Researcher: A phenylalanine on a strand of the target sits in the middle of this site. The target is a DUF1902 domain-containing protein from Planctomycetales, and the design is a 93-residue minibinder.

Target: MDLSKYSGSGDVPVFNCVIYVSKSDDGGIHARVANLAEFECAAASEREAIMKLVPAFKERVRVLTQSGSEIPWIEPPSPKEPAEQERFVPVHL

Starting binder: DIERKIQILIRHMYNIIRLFLKLFGDDDDKDYYAELKRIDKGDNTIFRFIFRPLDDDDDEEFIVDFKVKEDDDEIEITLNYRGEEATFRVKKQ

In silico complex, binder last:
């Protein structure tokens, strides 16, 4: 099946949120966004951490876009530490 | 060039998954996050994305395998989910 004939029309703006997760010393999860600054949190699980970060990331992108400001993407994403694992969250406004 | 292929997949992942869910599954508004694994099978590399819902008590994950073929004038992304194959083609500049 060829998906190309369904794509490209009516595309919603999509932003990739790159998140690094790692296990904290206290047994929880630390997470940080790698492609936009100032987003990090701690939570009991990676799902919870991502649920905190993604709405904040999305709101920052929304506000900057609506004001006409450039989004200060970190490109390429910040270096990953050895204990961190990557997660990818496609985000649409 | 494995890193380049990963970036191509991440760039197009939302549109491909959104089209897939509309065509082959129930229409839902769930947000997902993904983990990426690389699987080498001889002369081919398969990029396995494990999608997990961000919703609270839904543990159902799904796996989509991607292959990327790059020619001089186009990029072909093939996905496989539960034996169903689909393609997405992007023209190079």
């Amino acid at each position: 099946m060829d998906l190309s004939k369904y794509s490209g029309s009516g595309d919603v703006p999509v932003f990739n949120c790159v998140i690094y997760v790692s296990k904290s010393d206290d047994g929880g999860i630390h997470a940080r966004v790698a492609n936009l600054a100032e987003f990090e949190c701690a939570a009991a699980s990676e799902r919870e951490a991502i649920m905190k970060l993604v709405p904040a990331f999305k709101e920052r992108v929304r506000v900057l876009t609506q004001s006409g400001s450039e989004i200060p993407w970190i490109e390429p994403p910040s270096p990953k530490e050895p204990a961190e694992q990557e997660r990818f969250v496609p985000v649409h406004l | 060039d494995i890193e380049r292929k990963i970036q191509i997949l991440i760039r197009h992942m939302y549109n491909i998954i959104r089209l897939f869910l509309k065509l082959f599954g129930d229409d839902d508004d769930k947000d997902y996050y993904a983990e990426l694994k690389r699987i080498d099978k001889g002369d081919n590399t398969i990029f396995r994305f494990i999608f997990r819902p961000l919703d609270d008590d839904d543990d159902e994950e799904f796996i989509v395998d991607f292959k990327v073929k790059e020619d001089d004038d186009e990029i072909e992304i093939t996905l496989n989910y539960r034996g169903e194959e689909a393609t997405f083609r992007v023209k190079k500049q």

How do they meet?

Modeller: That residue, the target's Phe88, pairs backbones with the binder's first strand and touches its helix. A binder loop lies against the target's Arg47, Ile50 and Met51. These structures and all the outcomes are predictions, with no measured affinities behind them.

Researcher: With that design as the baseline, what do the binder loop edits Leu54Glu and Asp57Glu do?

Modeller: Predicted affinity is much lower, and no reliable pose emerges. Leu54 rests on the target's Ile50 and Met51, where a carboxylate would probably be poorly accommodated.

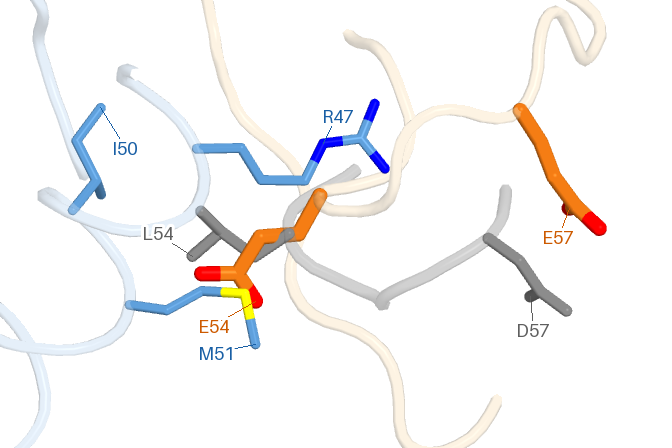
Leu54Glu and Asp57Glu on the earlier pose near the target's Arg47, Ile50 and Met51, with old side chains gray, new ones orange and target residues blue. In every panel, a dashed line is a polar contact in that particular model; only those that persist from model to model count as bonds in the text.

Researcher: What about Arg11Tyr in the helix and Ala34Asp in the first strand?

Modeller: The pair is predicted to be strongly deleterious, leaving the binder's placement uncertain. Ala34 hydrogen-bonds backbone to backbone with the target's Phe88, and aspartate, a poor strand former, may disturb that pairing.

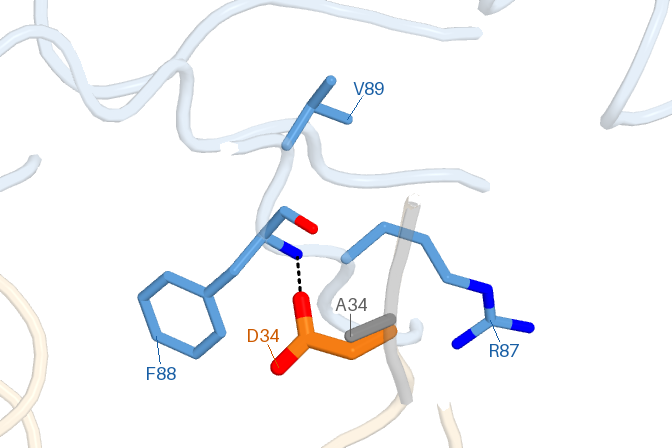
Ala34Asp beside the target's Arg87, Phe88 and Val89.

Researcher: And Ile16Val, Leu19Glu, Tyr33His and Asp55Asn together?

Modeller: Predicted affinity is far lower, with no dependable complex. Leu19 normally covers the target's Leu3, Tyr6 and Ser7, and Tyr33 its Glu46, Ile50 and Arg87. Making both more polar could spoil that packing.

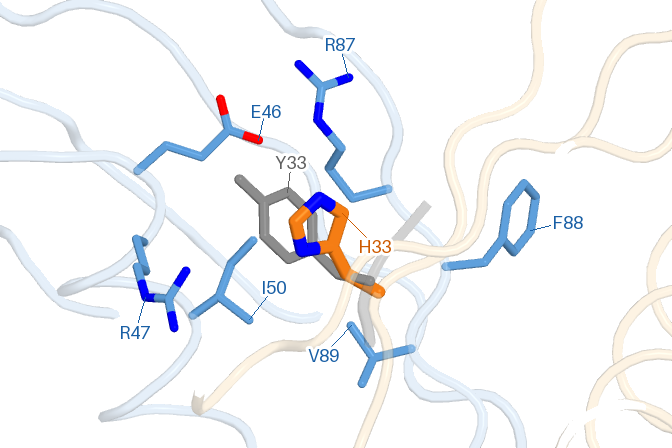
Tyr33His among the target's Glu46, Arg47, Ile50 and Arg87.

Researcher: How does a candidate with Asn15Phe and Leu54Ile fare?

Modeller: It is predicted to be neutral, so the baseline stays. Ile54 retains the target's Ile50 and Met51. Phe15 reaches the target's Tyr6 and Ser7, but the binder's Leu23 leaves Tyr6, so gains and losses may cancel.

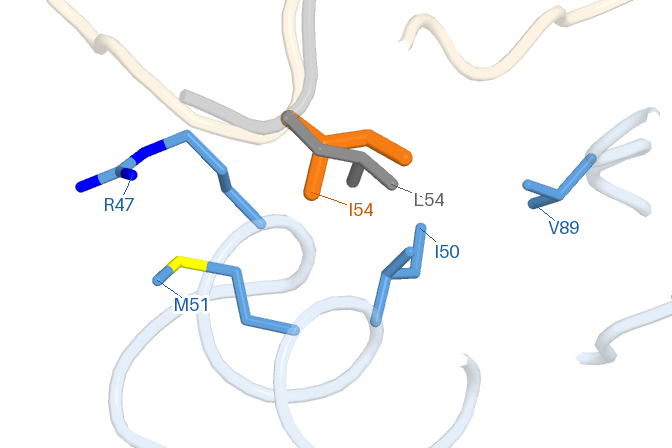
Leu54Ile beside the target's Arg47, Ile50 and Met51.

Researcher: What of Ile6Arg in the helix with Asp56Ser in the loop?

Modeller: Predicted affinity is higher, and this becomes the baseline. Ile6 has no stable partner, whereas Arg6 forms a salt bridge with the target's Glu86. The pose shifts, bringing the binder's His12 onto the target's Leu3 and Met13 onto its Phe88. The charge pair is a plausible cause, though Ser56, which only grazes the target's Arg47, may contribute.

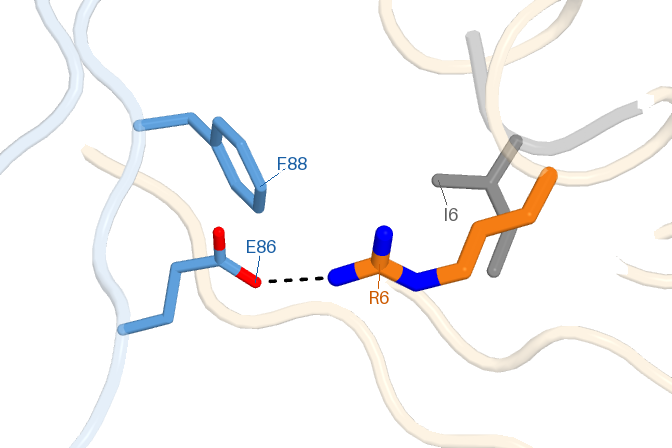
Ile6Arg with the target's Glu86 and Phe88.

Researcher: On that baseline, what do His12Thr and Asp57Tyr do?

Modeller: They are predicted to be deleterious. The shorter Thr12 loses the target's Leu3, and uncharged Tyr57 gives up the salt bridge Asp57 makes with the target's Arg47. Either loss could matter.

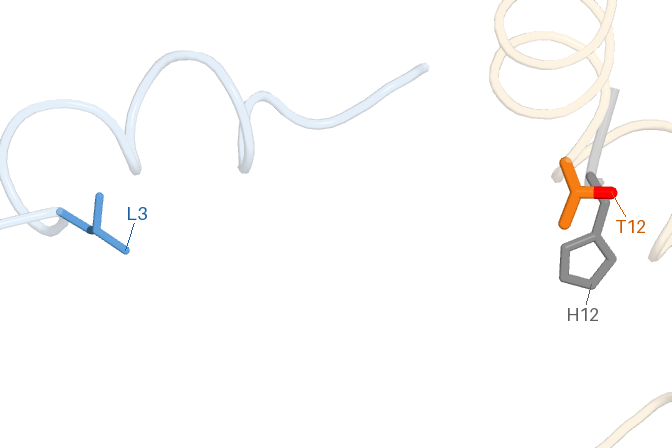
His12Thr near the target's Leu3.

Researcher: Suppose the binder takes Glu35Phe, Arg52Lys, Leu54His and Phe88Ile.

Modeller: Predicted affinity is much lower, and the pose is unresolved. The edits remove Glu35's charge pairing with the target's Arg87, put a polar ring where Leu54 meets its Ile50 and Met51, and shrink a side chain lying on its Met1. Their effects can't be separated.

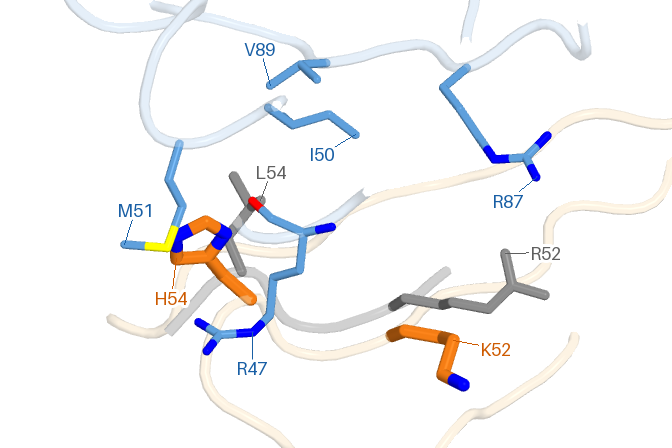
Leu54His and Arg52Lys on the earlier pose, near the target's Arg47, Ile50, Met51 and Arg87.

Researcher: What happens with Asn15His in the helix and Lys92Glu near the C-terminus?

Modeller: This candidate is predicted to be beneficial, and both edits carry forward. Position 15 moves from the target's Leu3 to its Ser7, a small polar residue that may suit an imidazole neighbour. The binder's Leu36 also gains the target's Phe88. Position 92 has no lasting contact either way, although its charge reversal could count.

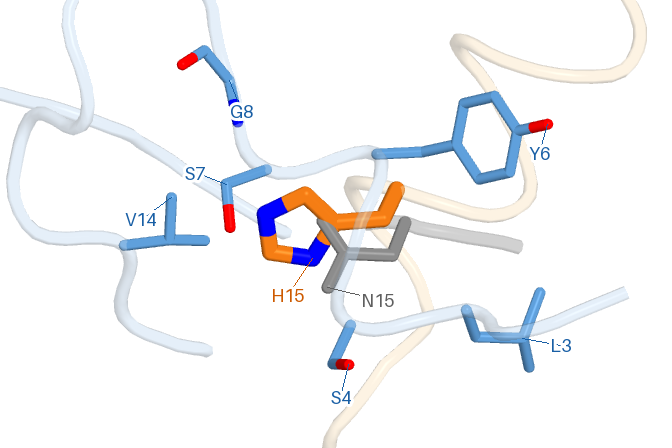
Asn15His near the target's Leu3, Tyr6 and Ser7.

Researcher: How about Arg6Ile, Tyr33Lys, Glu35Lys and Asp57Trp?

Modeller: The set is predicted to be severely deleterious, without a credible pose. It removes the partners for salt bridges to the target's Glu86 and Arg47. It also places lysines beside the target's Arg47 and Arg87, where repulsion is likely.

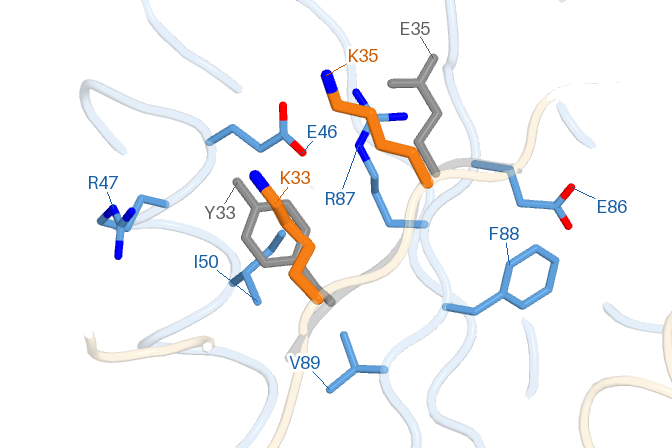
Tyr33Lys and Glu35Lys near the target's Arg47, Ile50 and Arg87.

Researcher: And Tyr14Ile, Leu54Arg, Ser56Gly and Lys91Gly?

Modeller: Predicted affinity is far lower. Ile14 keeps the tyrosine's partners, but Arg54 trades the target's Met51 for Val89, and the binder's Asp57 loses its salt bridge with the target's Arg47. A positive charge may fit this nonpolar patch badly, and the glycines may loosen the binder.

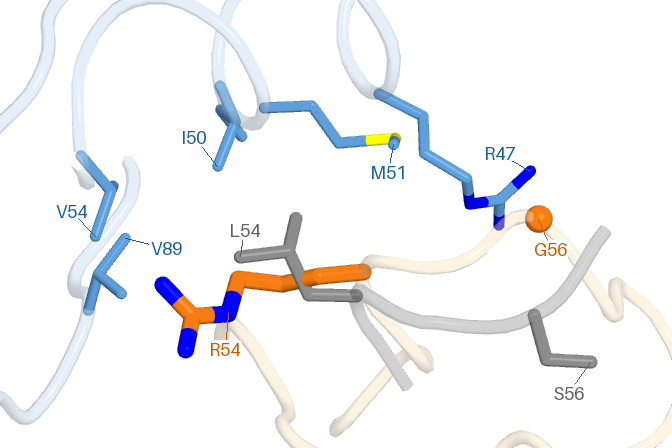
Leu54Arg and Ser56Gly near the target's Arg47, Ile50, Met51 and Val89.

Researcher: What do Arg18Gln in the helix and Asp72Ser in a loop give?

Modeller: Predicted affinity is essentially unchanged, and neither is kept. Neither position engages the target steadily, before or after, which probably explains the tolerance.

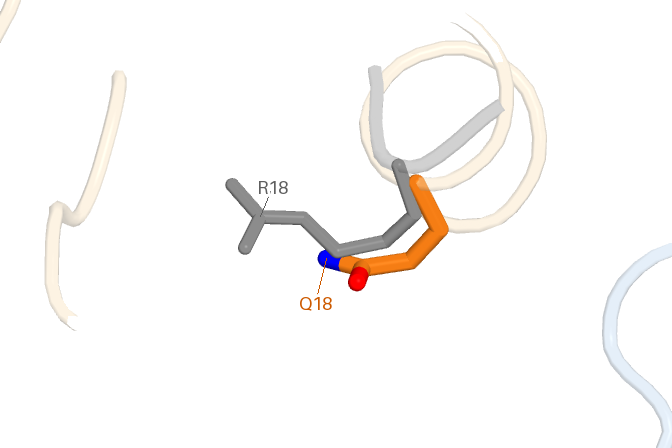
Arg18Gln, with no target residue close enough to draw.

Researcher: What about the strand edits Ala34Leu and Pro53Ser?

Modeller: Together they are predicted to be deleterious. Leu34 keeps the backbone pairing and adds packing on the target's Phe88, yet the binder's His12, Tyr33 and Leu54 lose the target's Leu3, Arg47 and Met51, respectively. Added bulk or the loss of proline's rigidity might unsettle them.

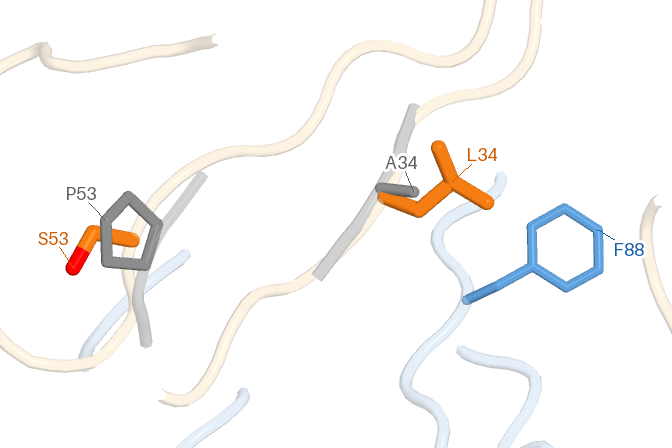
Ala34Leu and Pro53Ser, shown with the target's Phe88.

Researcher: Consider Tyr14Ile, Pro53Tyr, Lys91Val and Gln93Lys.

Modeller: Predicted affinity is lower. Tyr14 spans the target's Val14, Pro90 and His92, but here the pose shifts and Ile14 touches its Phe88 and Pro90 instead. The binder's Glu3 also approaches the like-charged Glu86 of the target. Since Ile14 keeps the original contacts in the earlier candidate, it may not cause the shift alone.

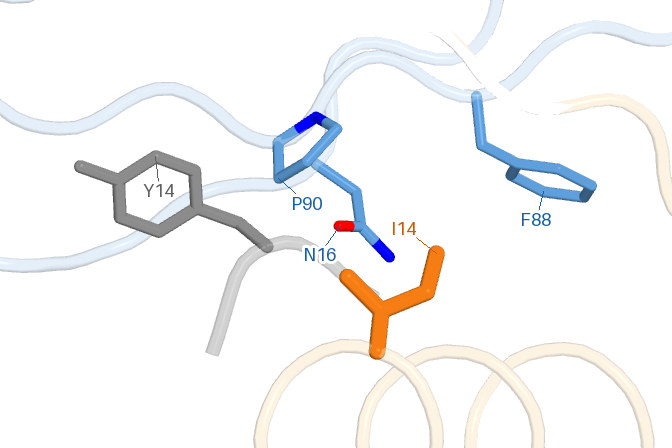
Tyr14Ile with the target's Asn16, Phe88 and Pro90, the old binder laid onto the new pose.

Researcher: And the helix edits Ile10Ser and Tyr14Thr?

Modeller: Predicted affinity is sharply lower. Ser10 hardly reaches the target's Phe88, which Ile10 packs against, and Thr14 merely brushes its Val14. The pose moves, and the binder's Met13 leaves the target's Pro90. Small polar side chains seem unable to fill this surface.

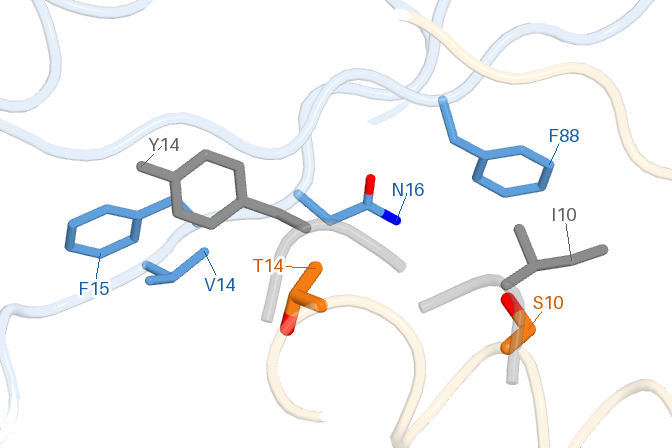
Tyr14Thr and Ile10Ser near the target's Val14, Asn16 and Phe88, the old binder laid onto the new pose.

Researcher: What comes of Met13Trp, Ala34Tyr, Leu54Tyr and Asp57Gln?

Modeller: They are predicted to be strongly deleterious. Tyr34 packs on the target's Phe88 and Pro90, while the binder's Ile10 and Trp13 lose Phe88, which suggests crowding. Tyr54 gives up the target's Met51, and Gln57 cannot keep the salt bridge to its Arg47.

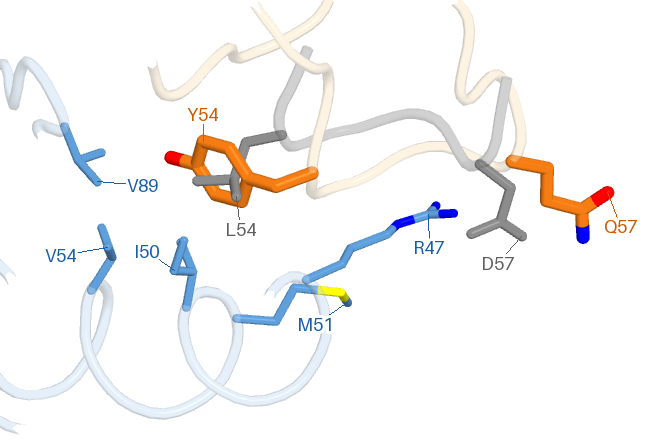
Leu54Tyr and Asp57Gln near the target's Arg47, Ile50, Met51 and Val89.

Researcher: How does Lys22Arg in the helix do with Leu54Ile?

Modeller: Predicted affinity is about the same, so the baseline stands. Unlike the lysine, Arg22 hydrogen-bonds to the backbone of the target's Tyr6 and Ser7. Ile54 holds the target's Ile50 but not Met51, so once more a similar aliphatic residue appears tolerated.

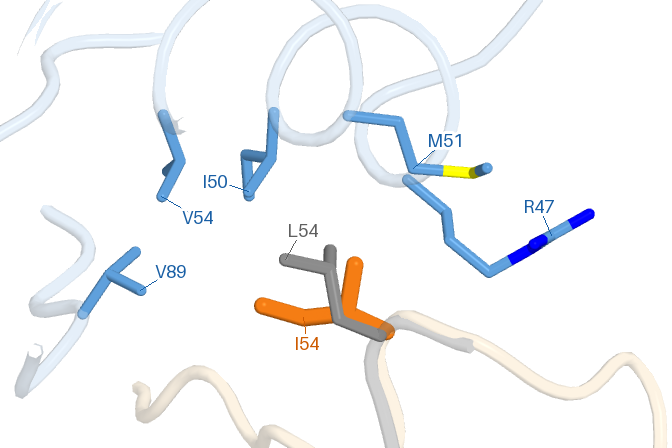
Leu54Ile near the target's Arg47, Ile50 and Met51.

Researcher: What about Ile8Arg, Ile17Val, Asp31Glu and Tyr32Phe?

Modeller: Predicted affinity is higher, making this candidate the baseline. Glu31 forms a salt bridge with the target's Lys58, perhaps because it reaches farther than aspartate. The binder's Tyr14 gains the target's Val91, and Asp29 hydrogen-bonds to its His92. Arg8 has no regular partner, and Val17 and Phe32 make only glancing contact, but no edit is tested alone.

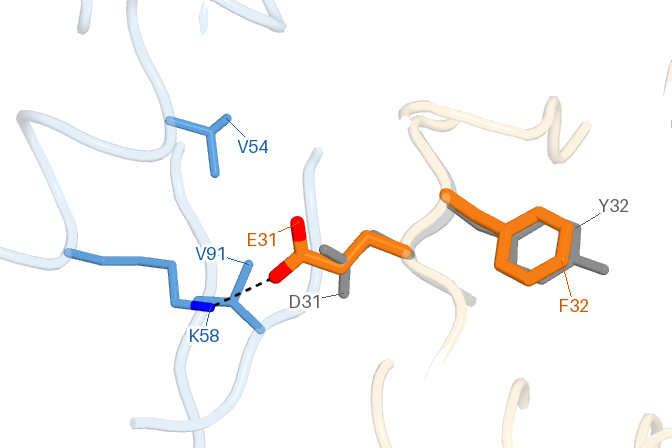
Tyr32Phe and Asp31Glu near the target's Val54, Lys58 and Val91.

Researcher: And His15Asn with Val90Ile in the binder's fifth strand?

Modeller: That pair is predicted to be deleterious. Asn15 still touches the target's Ser7 and adds Tyr6, while Ile90 stays on its Met1, so local contacts don't explain it. Farther away, the new contacts with the target's Val91 and His92 disappear.

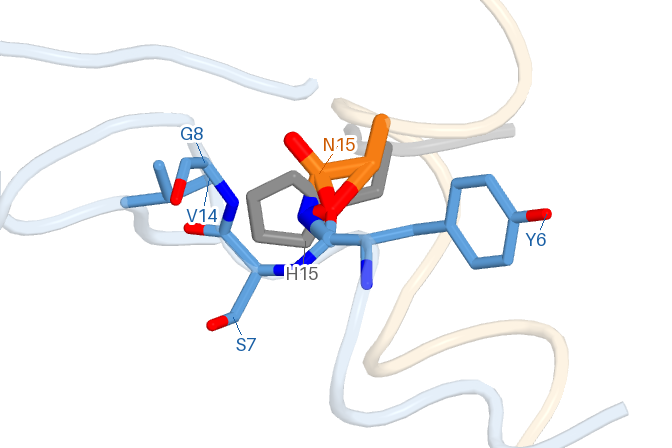
His15Asn beside the target's Tyr6 and Ser7.

Researcher: What do Leu19Phe and Leu54Asn do?

Modeller: Predicted affinity is much lower. Phe19 keeps leucine's contacts with the target's Met1 and Tyr6, whereas Asn54 only skims its Arg47, Ile50 and Met51. Lost hydrophobic packing at position 54 is the likelier cause.

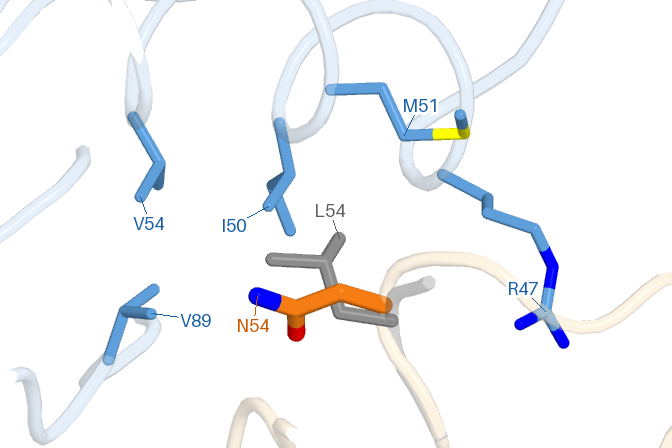
Leu54Asn near the target's Arg47, Ile50 and Met51.

Researcher: Which design is best overall, and what does this target want?

Modeller: The best carries Ile6Arg, Ile8Arg, Asn15His, Ile17Val, Asp31Glu, Tyr32Phe, Asp56Ser and Lys92Glu. Its predicted affinity is far higher than the start's, and its interface is modelled with confidence.

Final binder: DIERKRQRLIRHMYHIVRLFLKLFGDDDDKEFYAELKRIDKGDNTIFRFIFRPLDSDDDEEFIVDFKVKEDDDEIEITLNYRGEEATFRVKEQ

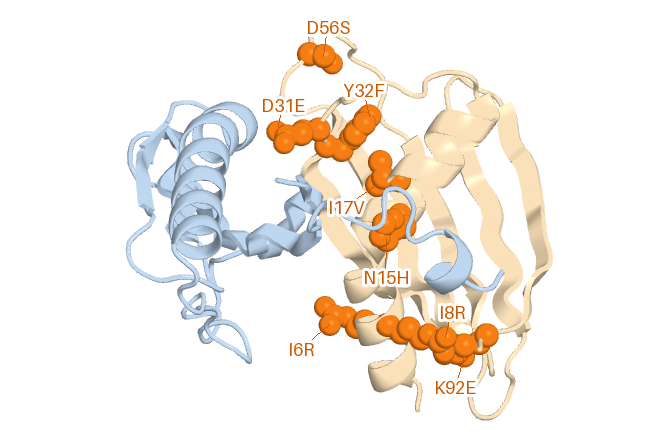
The final complex, with the target pale blue, the binder pale orange and side chains that differ from the start as orange spheres.

Modeller: The predictions favor a hydrophobic centre, with the binder's Ile10, Met13 and Leu36 on the target's Phe88 and a small Ala34 pairing with its backbone. They favor the broad ring of Tyr14 across the target's Val14 and Pro90 to His92, and Tyr33 against its Glu46, Arg47 and Ile50. Binder position 54 suits leucine or isoleucine, facing the target's Ile50. The binder's His12, His15 and Leu19 cover the target's N-terminal segment.

At the rim, the predictions favor complementary charges, with the binder's Arg6 facing the target's Glu86 and Glu31 facing its Lys58. Because the edits come in groups, these preferences remain inferences. The changes to avoid are charged, polar or aromatic residues at binder position 54, bulk or charge at 34, smaller side chains at 10 and 14, and lysines facing the target's Arg47 and Arg87.